User: The target is a retropepsin-like aspartic protease from Brevundimonas sp.

Target sequence: MNLRSVSIAAAVVTLIAGAAGSPPSATAQDLPTYLGQYGYVGVPLTKLPTGHETVSVTINGVEGRFVLDSGAGGTVVHSASLDKFSLEVPEGEGVRSSGAGGEITLHRVPVASFQIDDLILDIDEIHALDLSAVVALLSVAAESDIDGVIGQDVLTRFEGVLDARSQTLFLRPSAAAAADPSPIRP

Starting minibinder: NEDDRVLQYASVPWGGKGILELRQTKKALTLSFFSKKTQKWSTMIIPIAPGEEIDQKAAIREFLRRLAQ

The two are predicted to dock like this:
């Protein structure tokens, strides 16, 4: 839960969701074609010198850049980026938690629209957290602003498959209709 | 001492070369790097005047510049 969990996993090809049924034959090396048969869409990742992967995320029509962290339990917008995305934190809904840097407050934040790259996802809520320290470090590495973290809630809900060799994250947008969305746990 | 309370902290791997750490209290921004090669920490401490807002990114860039020398 704390900021120390925002760390780099070694870059490996991860196939999180198996195909349902018996798809037509494709070579094992043609992952985009194979996954496309099951409704997956690939989105490009950008790898930082730190080893972190980032992805373009558009919230309420405004583009930002988020770190992909499969070790993070939830998807979080950096609190200083709330105004950028026209996001409002409801009064009194914060969840206090302990982190490596002291007490933190995690807020549920409604979103009107959420896209990763060009892929529209059925997400109407994320969390907000003061990520100042980690964002400062990663923004320098990225030579651009970092606005937040994409975590396991999104990766699990949309059956994410990370292909580190092609620097592609495959997501299945229709999976949300069949999955039980899990809230972020503090 | 309340001025020594850690207000912000982050620790990230740095390209397989080590660990970059940021720690901020009311009085100071501390940047540290652990080198896997040398097994040693390097540290830069930047004092923060009362009411001052510190430019963390500029400080990180300066620290990394000094490490590269």
């Amino acid at each position: 839960m704390n900021l120390r969990s925002v760390s780099i996993a070694a870059a490996v090809v991860t196939l999180i969701a198996g195909a349902a049924g018996s798809p037509p034959s494709a070579t094992a090396q043609d992952l985009p074609t194979y996954l496309g048969q099951y409704g997956y869409v690939g989105v490009p990742l950008t790898k930082l010198p730190t080893g972190h992967e980032t992805v373009s995320v558009t919230i309420n029509g405004v583009e930002g850049r988020f770190v992909l962290d499969s070790g993070a339990g939830g998807t979080v917008v950096h609190s200083a980026s709330l105004d950028k995305f026209s996001l409002e934190v409801p009064e009194g809904e914060g969840v206090r938690s302990s982190g490596a840097g002291g007490e933190i407050t995690l807020h549920r934040v409604p979103v009107a629209s959420f896209q990763i790259d060009d892929l529209i996802l059925d997400i109407d809520e994320i969390h907000a957290l003061d990520l100042s320290a980690v964002v400062a470090l990663l923004s320098v590495a990225a030579e651009s602003d970092i606005d937040g973290v994409i975590g396991q809630d999104v990766l699990t809900r949309f059956e994410g498959v990370l292909d580190a060799r092609s620097q592609t994250l495959f997501l299945r947008p229709s999976a949300a209709a069949a999955a039980d969305p899990s809230p972020i746990r503090p | 001492n309340e001025d020594d309370r850690v207000l912000q902290y982050a620790s990230v791997p740095w390209g397989g070369k080590g660990i970059l750490e940021l720690r901020q209290t009311k009085k100071a921004l501390t940047l540290s790097f652990f080198s896997k090669k040398t097994q040693k920490w390097s540290t830069m401490i930047i004092p923060i005047a009362p009411g001052e807002e510190i430019d963390q990114k500029a400080a990180i860039r300066e620290f990394l510049r000094r490490l590269a020398q």

All structures here are computed rather than measured, as is every judgement of whether binding rises, falls or holds.

Does changing the binder's isoleucine 60 to threonine give better affinity than the starting design has?

Advisor: No, predicted affinity is about equal. In the binder's helix, Ile60 touches the target's Ala136, Leu137 and Val140. The smaller, more polar threonine keeps the latter two, perhaps through its methyl group, while the binder's Lys57 loses Val140. The starting design remains the current lead.

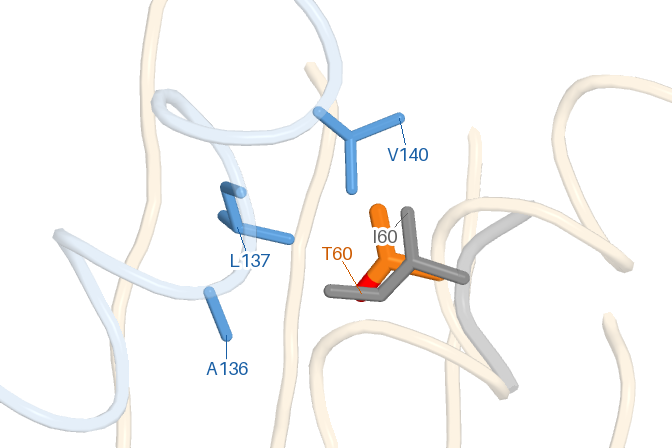
Isoleucine 60 to threonine beside the target's Ala136, Leu137 and Val140, with the old side chain gray, the new one orange and target residues blue. Each close-up shows one of several predicted models, with close polar atoms joined by dashes; the discussion ignores those that don't recur across predictions.

User: Replacing glutamine 8 with asparagine, glutamine 56 with leucine and isoleucine 60 with threonine would impair recognition. True?

Advisor: Not true; predicted recognition improves. Helix residue Gln56 only grazes the target's Ser132 and Ala136, whereas leucine packs against both, plausibly a better match for alanine's methyl group. Asn8, in the first strand, makes only light contact, and Thr60 again gives up Ala136. Credit cannot be assigned to one replacement, and all three enter the current lead.

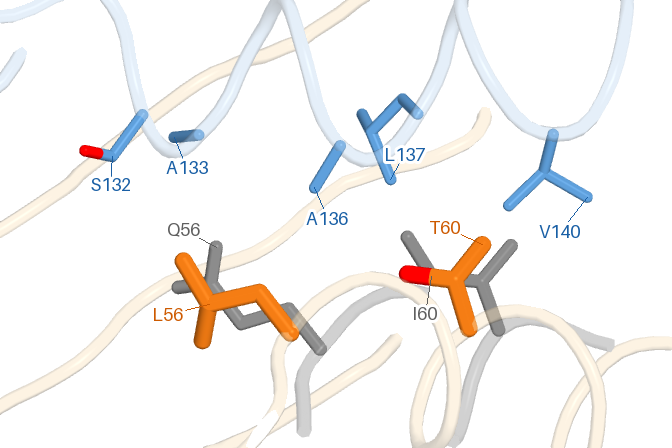
Isoleucine 60 to threonine and glutamine 56 to leucine, with the target's Ser132, Ala136, Leu137 and Val140.

User: How would you categorise asparagine 8 to alanine, phenylalanine 34 to tyrosine and glutamate 53 to aspartate?

Advisor: Affinity-neutral in the predictions. Ala8 loses faint contacts with the target's Asp130 and Ser132 but still brushes Ala133. Positions 34 and 53 have no steady target contact either way. The current lead stays.

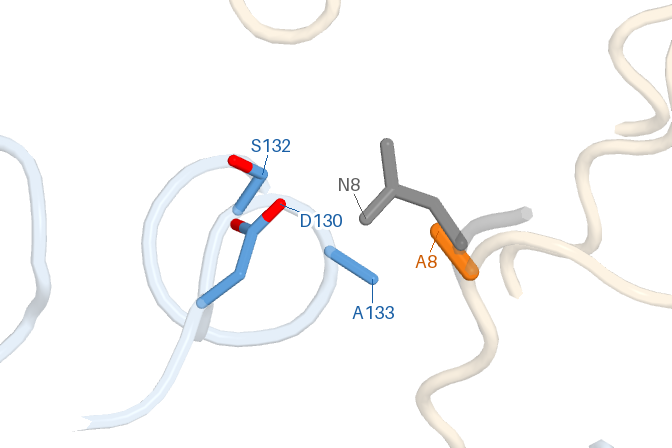
Asparagine 8 to alanine, near the target's Asp130, Ser132 and Ala133.

User: Does combining alanine 10 to proline, leucine 22 to phenylalanine and leucine 64 to phenylalanine improve affinity?

Advisor: No, predicted affinity is far poorer, and no reliable pose emerges. In the current lead, strand residues Ala10 and Leu22 both press on the target's Ala133, while Leu64 grazes Val140. Proline may disrupt the strand, or the rings may crowd the interface.

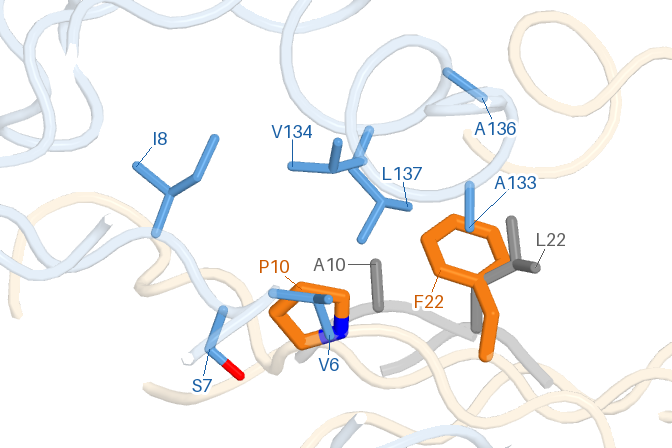
Alanine 10 to proline and leucine 22 to phenylalanine, laid onto the earlier pose by the target's Ala133, Val134 and Leu137.

User: Would asparagine 8 to leucine, proline 13 to glycine and tryptophan 14 to phenylalanine impair recognition?

Advisor: Yes, severely, by prediction. The binder's Trp14 spans the target's Thr50, Leu137 and Ala141, but phenylalanine reaches only Ala141. Leu8 meets the charged Asp130, a poor partner, and Gly13 may loosen the strand. The binder shifts: its Leu56 loses Ala136, and Leu64 replaces Arg61 against Val140.

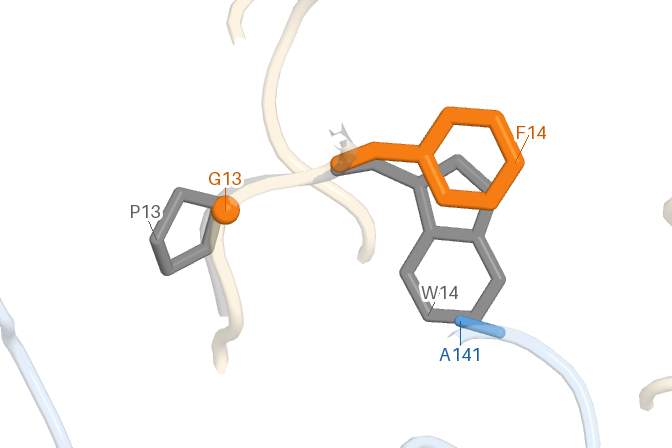
Tryptophan 14 to phenylalanine and proline 13 to glycine near the target's Ala141, with the old binder laid onto the new pose.

User: Categorise proline 13 to phenylalanine, leucine 22 to phenylalanine and leucine 31 to glycine.

Advisor: Strongly affinity-reducing, as modelled, with no dependable pose. The binder's Pro13 only skims the target's Thr50 and His52, and Leu31 skims Leu137. Glycine could hollow out the binder's core, and Phe22 may fit badly against the target's Ala133 and Leu137, but neither is tested alone.

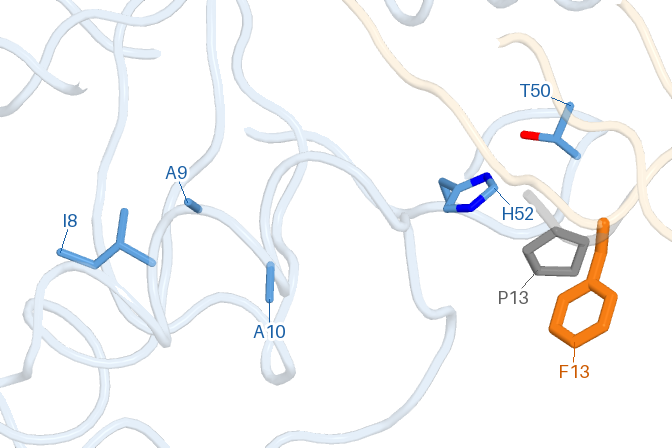
Proline 13 to phenylalanine, with the target's Thr50 and His52.

User: Is affinity better with tryptophan 14 to phenylalanine, leucine 56 to tyrosine and arginine 61 to valine?

Advisor: No, computed affinity is poorer. Phe14 again keeps only the target's Ala141. Tyr56 adds Ala133 and Val61 retains Val140, but the pose moves. The binder's Leu22 loses Ala133, and Lys57 loses both Ala136 and its salt bridge to Asp145, which may outweigh tyrosine's extra reach.

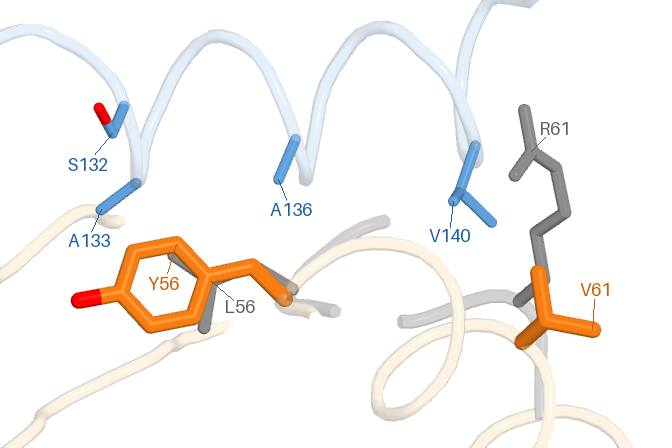
Leucine 56 to tyrosine and arginine 61 to valine, beside the target's Ser132, Ala133, Ala136 and Val140.

User: Glycine 15 to phenylalanine would impair recognition. True?

Advisor: Not true; recognition is predicted to improve. In its loop, Gly15 offers only a backbone hydrogen bond to the target's Thr50. Phe15 bonds to the backbone of Pro49 instead and packs against that residue, a favorable pairing of aromatic and proline rings that probably helps. As the binder resettles, its Val12 gains Thr50 and Trp14 gains Val140. This becomes the current lead.

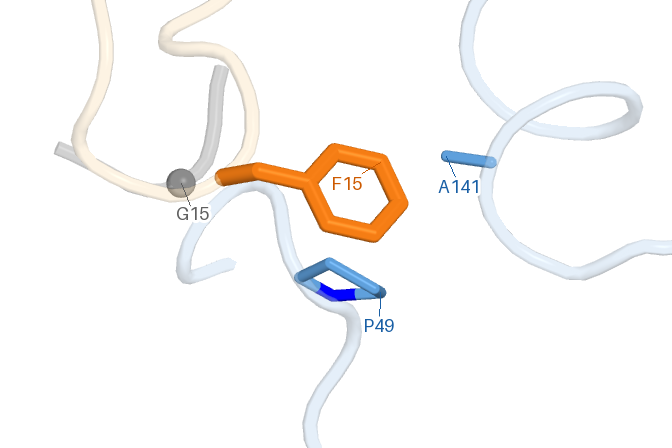
Glycine 15 to phenylalanine by the target's Pro49 and Ala141, with the old binder laid onto the new pose.

User: Where do asparagine 8 to alanine, proline 13 to glycine and tryptophan 14 to tyrosine fall together?

Advisor: They are predicted to reduce affinity sharply. Asn8 now packs against the target's Ala133, which alanine hardly reaches. Tyr14 keeps Ala141 but loses Thr50 and Val140, and Gly13 may add flexibility. In the shifted pose, the binder's Val12 leaves Thr50 and Phe15 loses its hydrogen bond to Pro49.

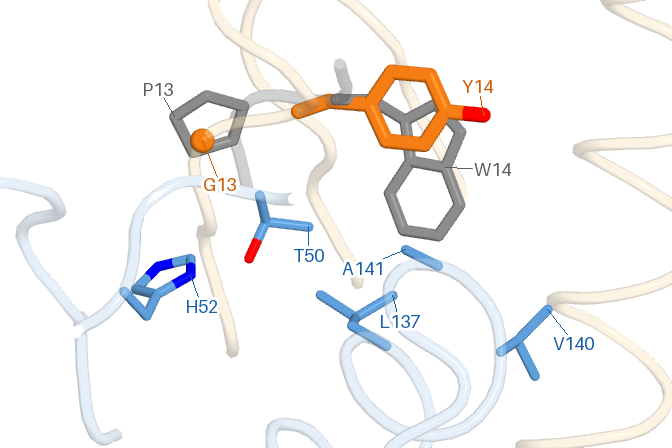
Tryptophan 14 to tyrosine and proline 13 to glycine, with the target's Thr50, His52, Val140 and Ala141.

User: Do tryptophan 14 to tyrosine, leucine 20 to valine and leucine 56 to lysine give better affinity?

Advisor: No, modelled affinity is poorer. Val20 retains the target's Leu137, Lys56 hydrogen-bonds to Ser132, and the binder's Asn8 gains bonds to Asp130 and Ser132. Yet Tyr14 holds only Ala141, and the shift again costs Val12 its Thr50 contact and Phe15 its backbone bond. The added polar contacts apparently cannot compensate.

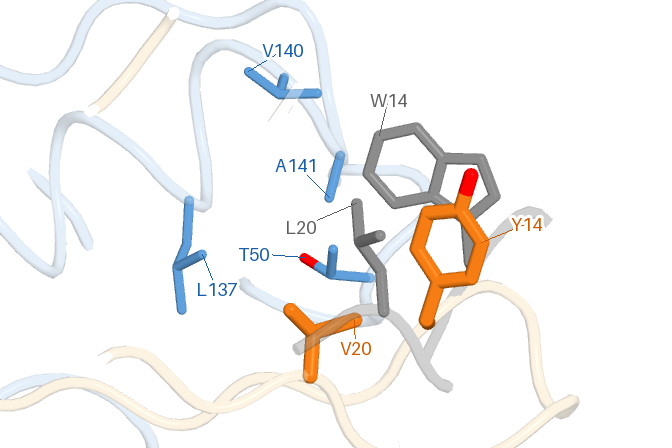
Tryptophan 14 to tyrosine and leucine 20 to valine, with the target's Thr50, Leu137, Val140 and Ala141.

User: Valine 12 to methionine would impair recognition. True?

Advisor: True, according to the predictions. Val12, in the first strand, sits against the target's Thr50, His52 and Leu137. The longer methionine trades Thr50 for Leu138 and seems to push the binder out of place. Phe15 loses its backbone bond, while Lys57 leaves the target's Ala136 and switches its salt bridge from Asp145 to Glu143.

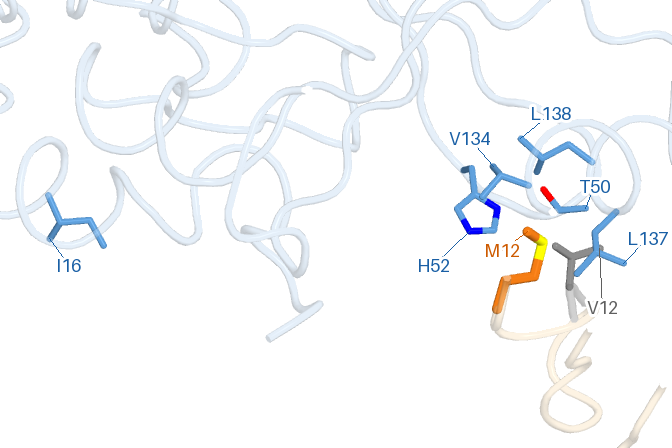
Valine 12 to methionine, among the target's Thr50, His52, Leu137 and Leu138.

User: Categorise lysine 40 to arginine.

Advisor: Affinity-neutral, as computed. This fourth-strand position keeps its positive charge, and neither side chain steadily touches the target. Lys40 stays.

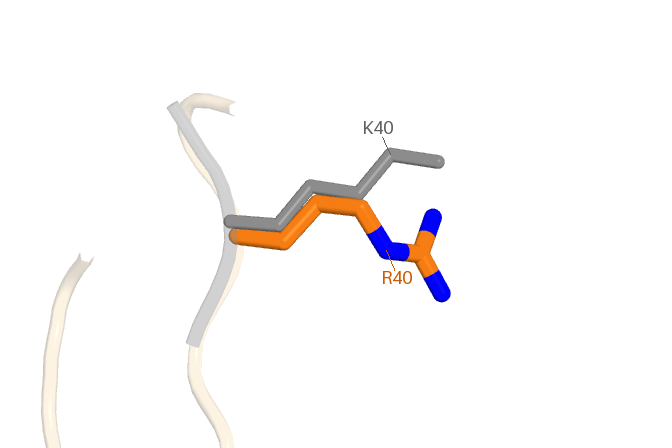
Lysine 40 to arginine, with no target residue close enough to draw.

User: Does affinity improve with proline 13 to tyrosine, leucine 20 to glycine and leucine 22 to aspartate?

Advisor: No, it is predicted to be far poorer, and the placement is uncertain. Both second-strand leucines pack against the target's Leu137. Glycine removes one side chain and aspartate puts a charge by that nonpolar surface, probably costly changes, though Tyr13 may contribute too.

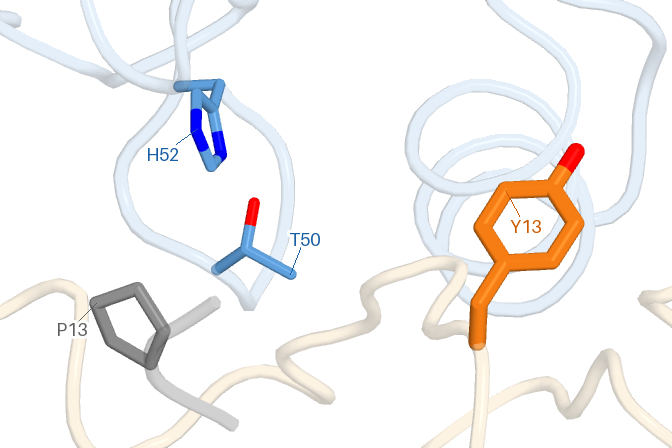
Proline 13 to tyrosine, laid onto the earlier pose near the target's Thr50 and His52.

User: Would serine 11 to alanine impair recognition?

Advisor: No, predicted recognition stays steady. Either residue merely brushes the target's Leu137, so the hydroxyl seems dispensable. The binder's Ala10 loses its Leu137 contact without evident cost. The current lead is unchanged.

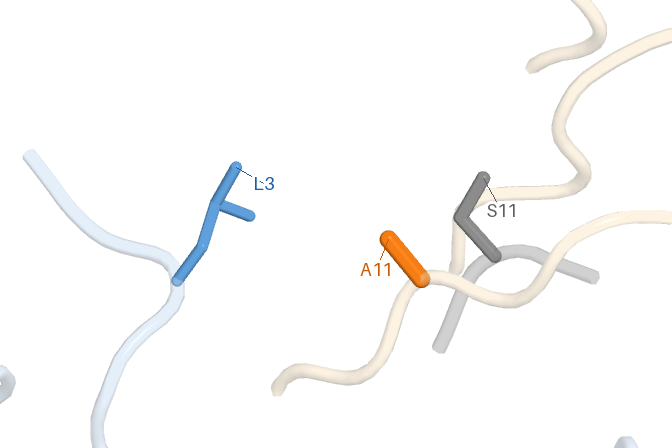
Serine 11 to alanine, with the target's Leu3.

User: How would you class asparagine 8 to tyrosine, tyrosine 9 to valine and phenylalanine 15 to valine?

Advisor: Strongly affinity-reducing in the model, which finds no convincing pose. Position 15 gives up the ring that lies against the target's Pro49, and Tyr8 may be too bulky beside Ala133, which Tyr9 only grazed. Their separate effects are unknown.

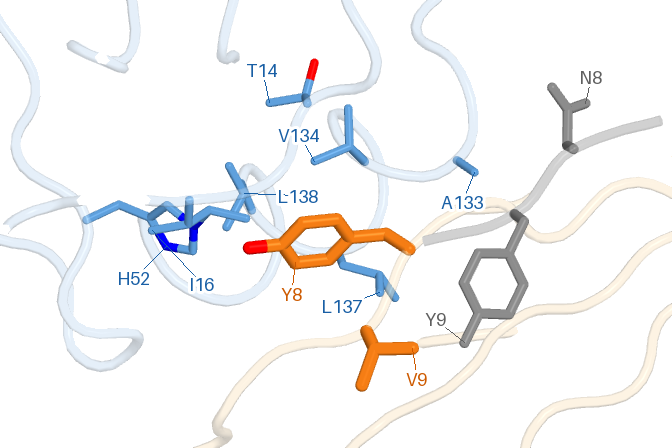
Asparagine 8 to tyrosine and tyrosine 9 to valine, laid onto the earlier pose near the target's Ala133 and Val134.

User: Does alanine 28 to glutamate give better affinity than the current lead has?

Advisor: No, expected affinity is about equal. This third-strand position makes no lasting target contact, which probably explains why a charge is tolerated. Ala28 is kept.

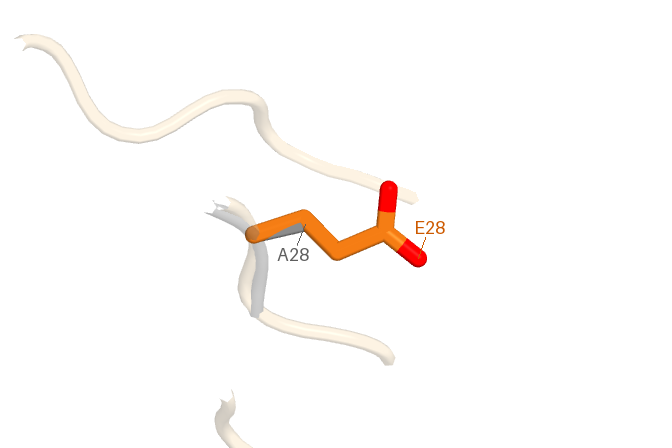
Alanine 28 to glutamate, with the old binder laid onto the new pose and no target residue near enough to draw.

User: Leucine 64 to glutamate would impair recognition. True?

Advisor: True, and the predicted loss is large. Both residues only graze the target's Val140; elsewhere, the binder's Val12 loses Thr50 and Tyr9 gains Ala100. These contacts hardly explain the drop. A charge here may disturb how the binder's helix packs against its strands.

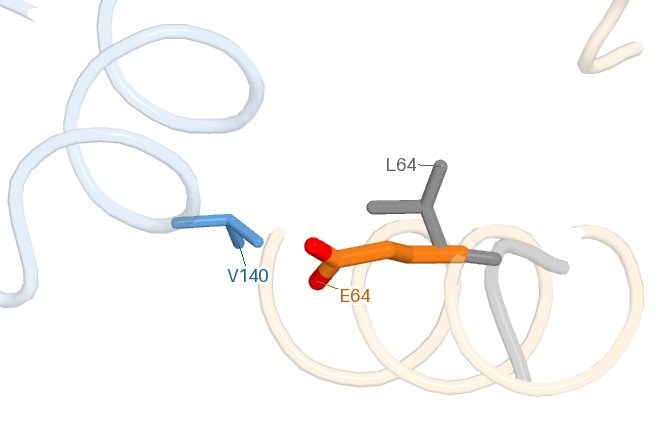
Leucine 64 to glutamate by the target's Val140, with the old binder laid onto the new pose.

User: Categorise asparagine 8 to alanine on its own.

Advisor: Strongly affinity-reducing by prediction, with no trustworthy pose. The same replacement was tolerated in a combined variant before Phe15 arrived, when Asn8 touched the target only lightly. It now packs against the target's Ala133, so its importance may depend on the pose, though one contact hardly accounts for so large a loss.

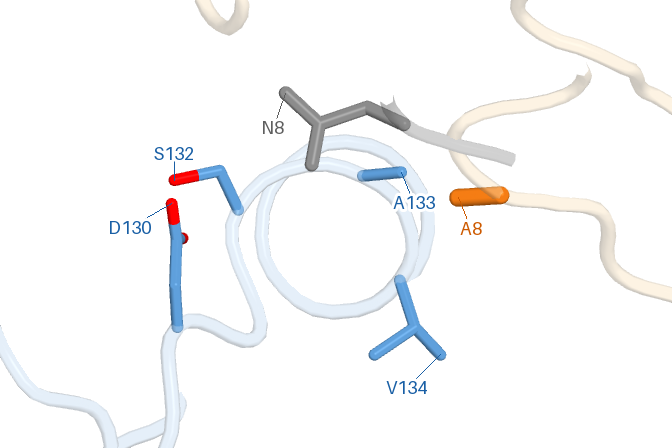
Asparagine 8 to alanine, laid onto the earlier pose beside the target's Asp130, Ser132, Ala133 and Val134.

User: Which design is best overall, and what does this target want from a binder?

Advisor: The best carries Asn8, Phe15, Leu56 and Thr60. It is predicted to bind far better than the starting design, with a confidently modelled interface.

Final sequence: NEDDRVLNYASVPWFGKGILELRQTKKALTLSFFSKKTQKWSTMIIPIAPGEEIDLKAATREFLRRLAQ

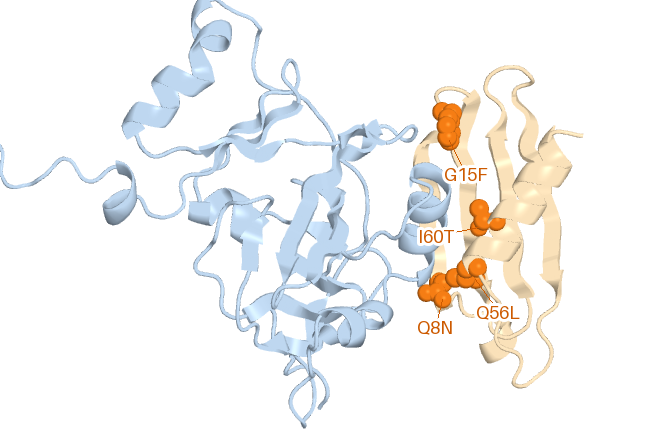
The whole final complex, with the target pale blue, the binder pale orange and side chains that differ from the start as orange spheres.

The predictions favor nonpolar coverage of the target's helix from Ser132 to Ala141. The binder's strands supply small Ala10, compact Val12, and Leu20 and Leu22 against the target's Leu137. The broad ring of the binder's Trp14 bridges the target's Thr50, Val140 and Ala141, while Phe15 adds ring packing and a backbone bond at Pro49. In this pose, the binder's position 8 does best as asparagine.

On the binder's helix, the predictions favor leucine at 56, accept threonine or isoleucine at 60, and retain Arg61 against the target's Val140 and Lys57 paired with Asp145.

They disfavor methionine at binder position 12, glutamate at 64 and, with Phe15 present, alanine at 8. Smaller rings at 14 and replacements at 13 or 22 also fare badly, though only ever in combination with other changes.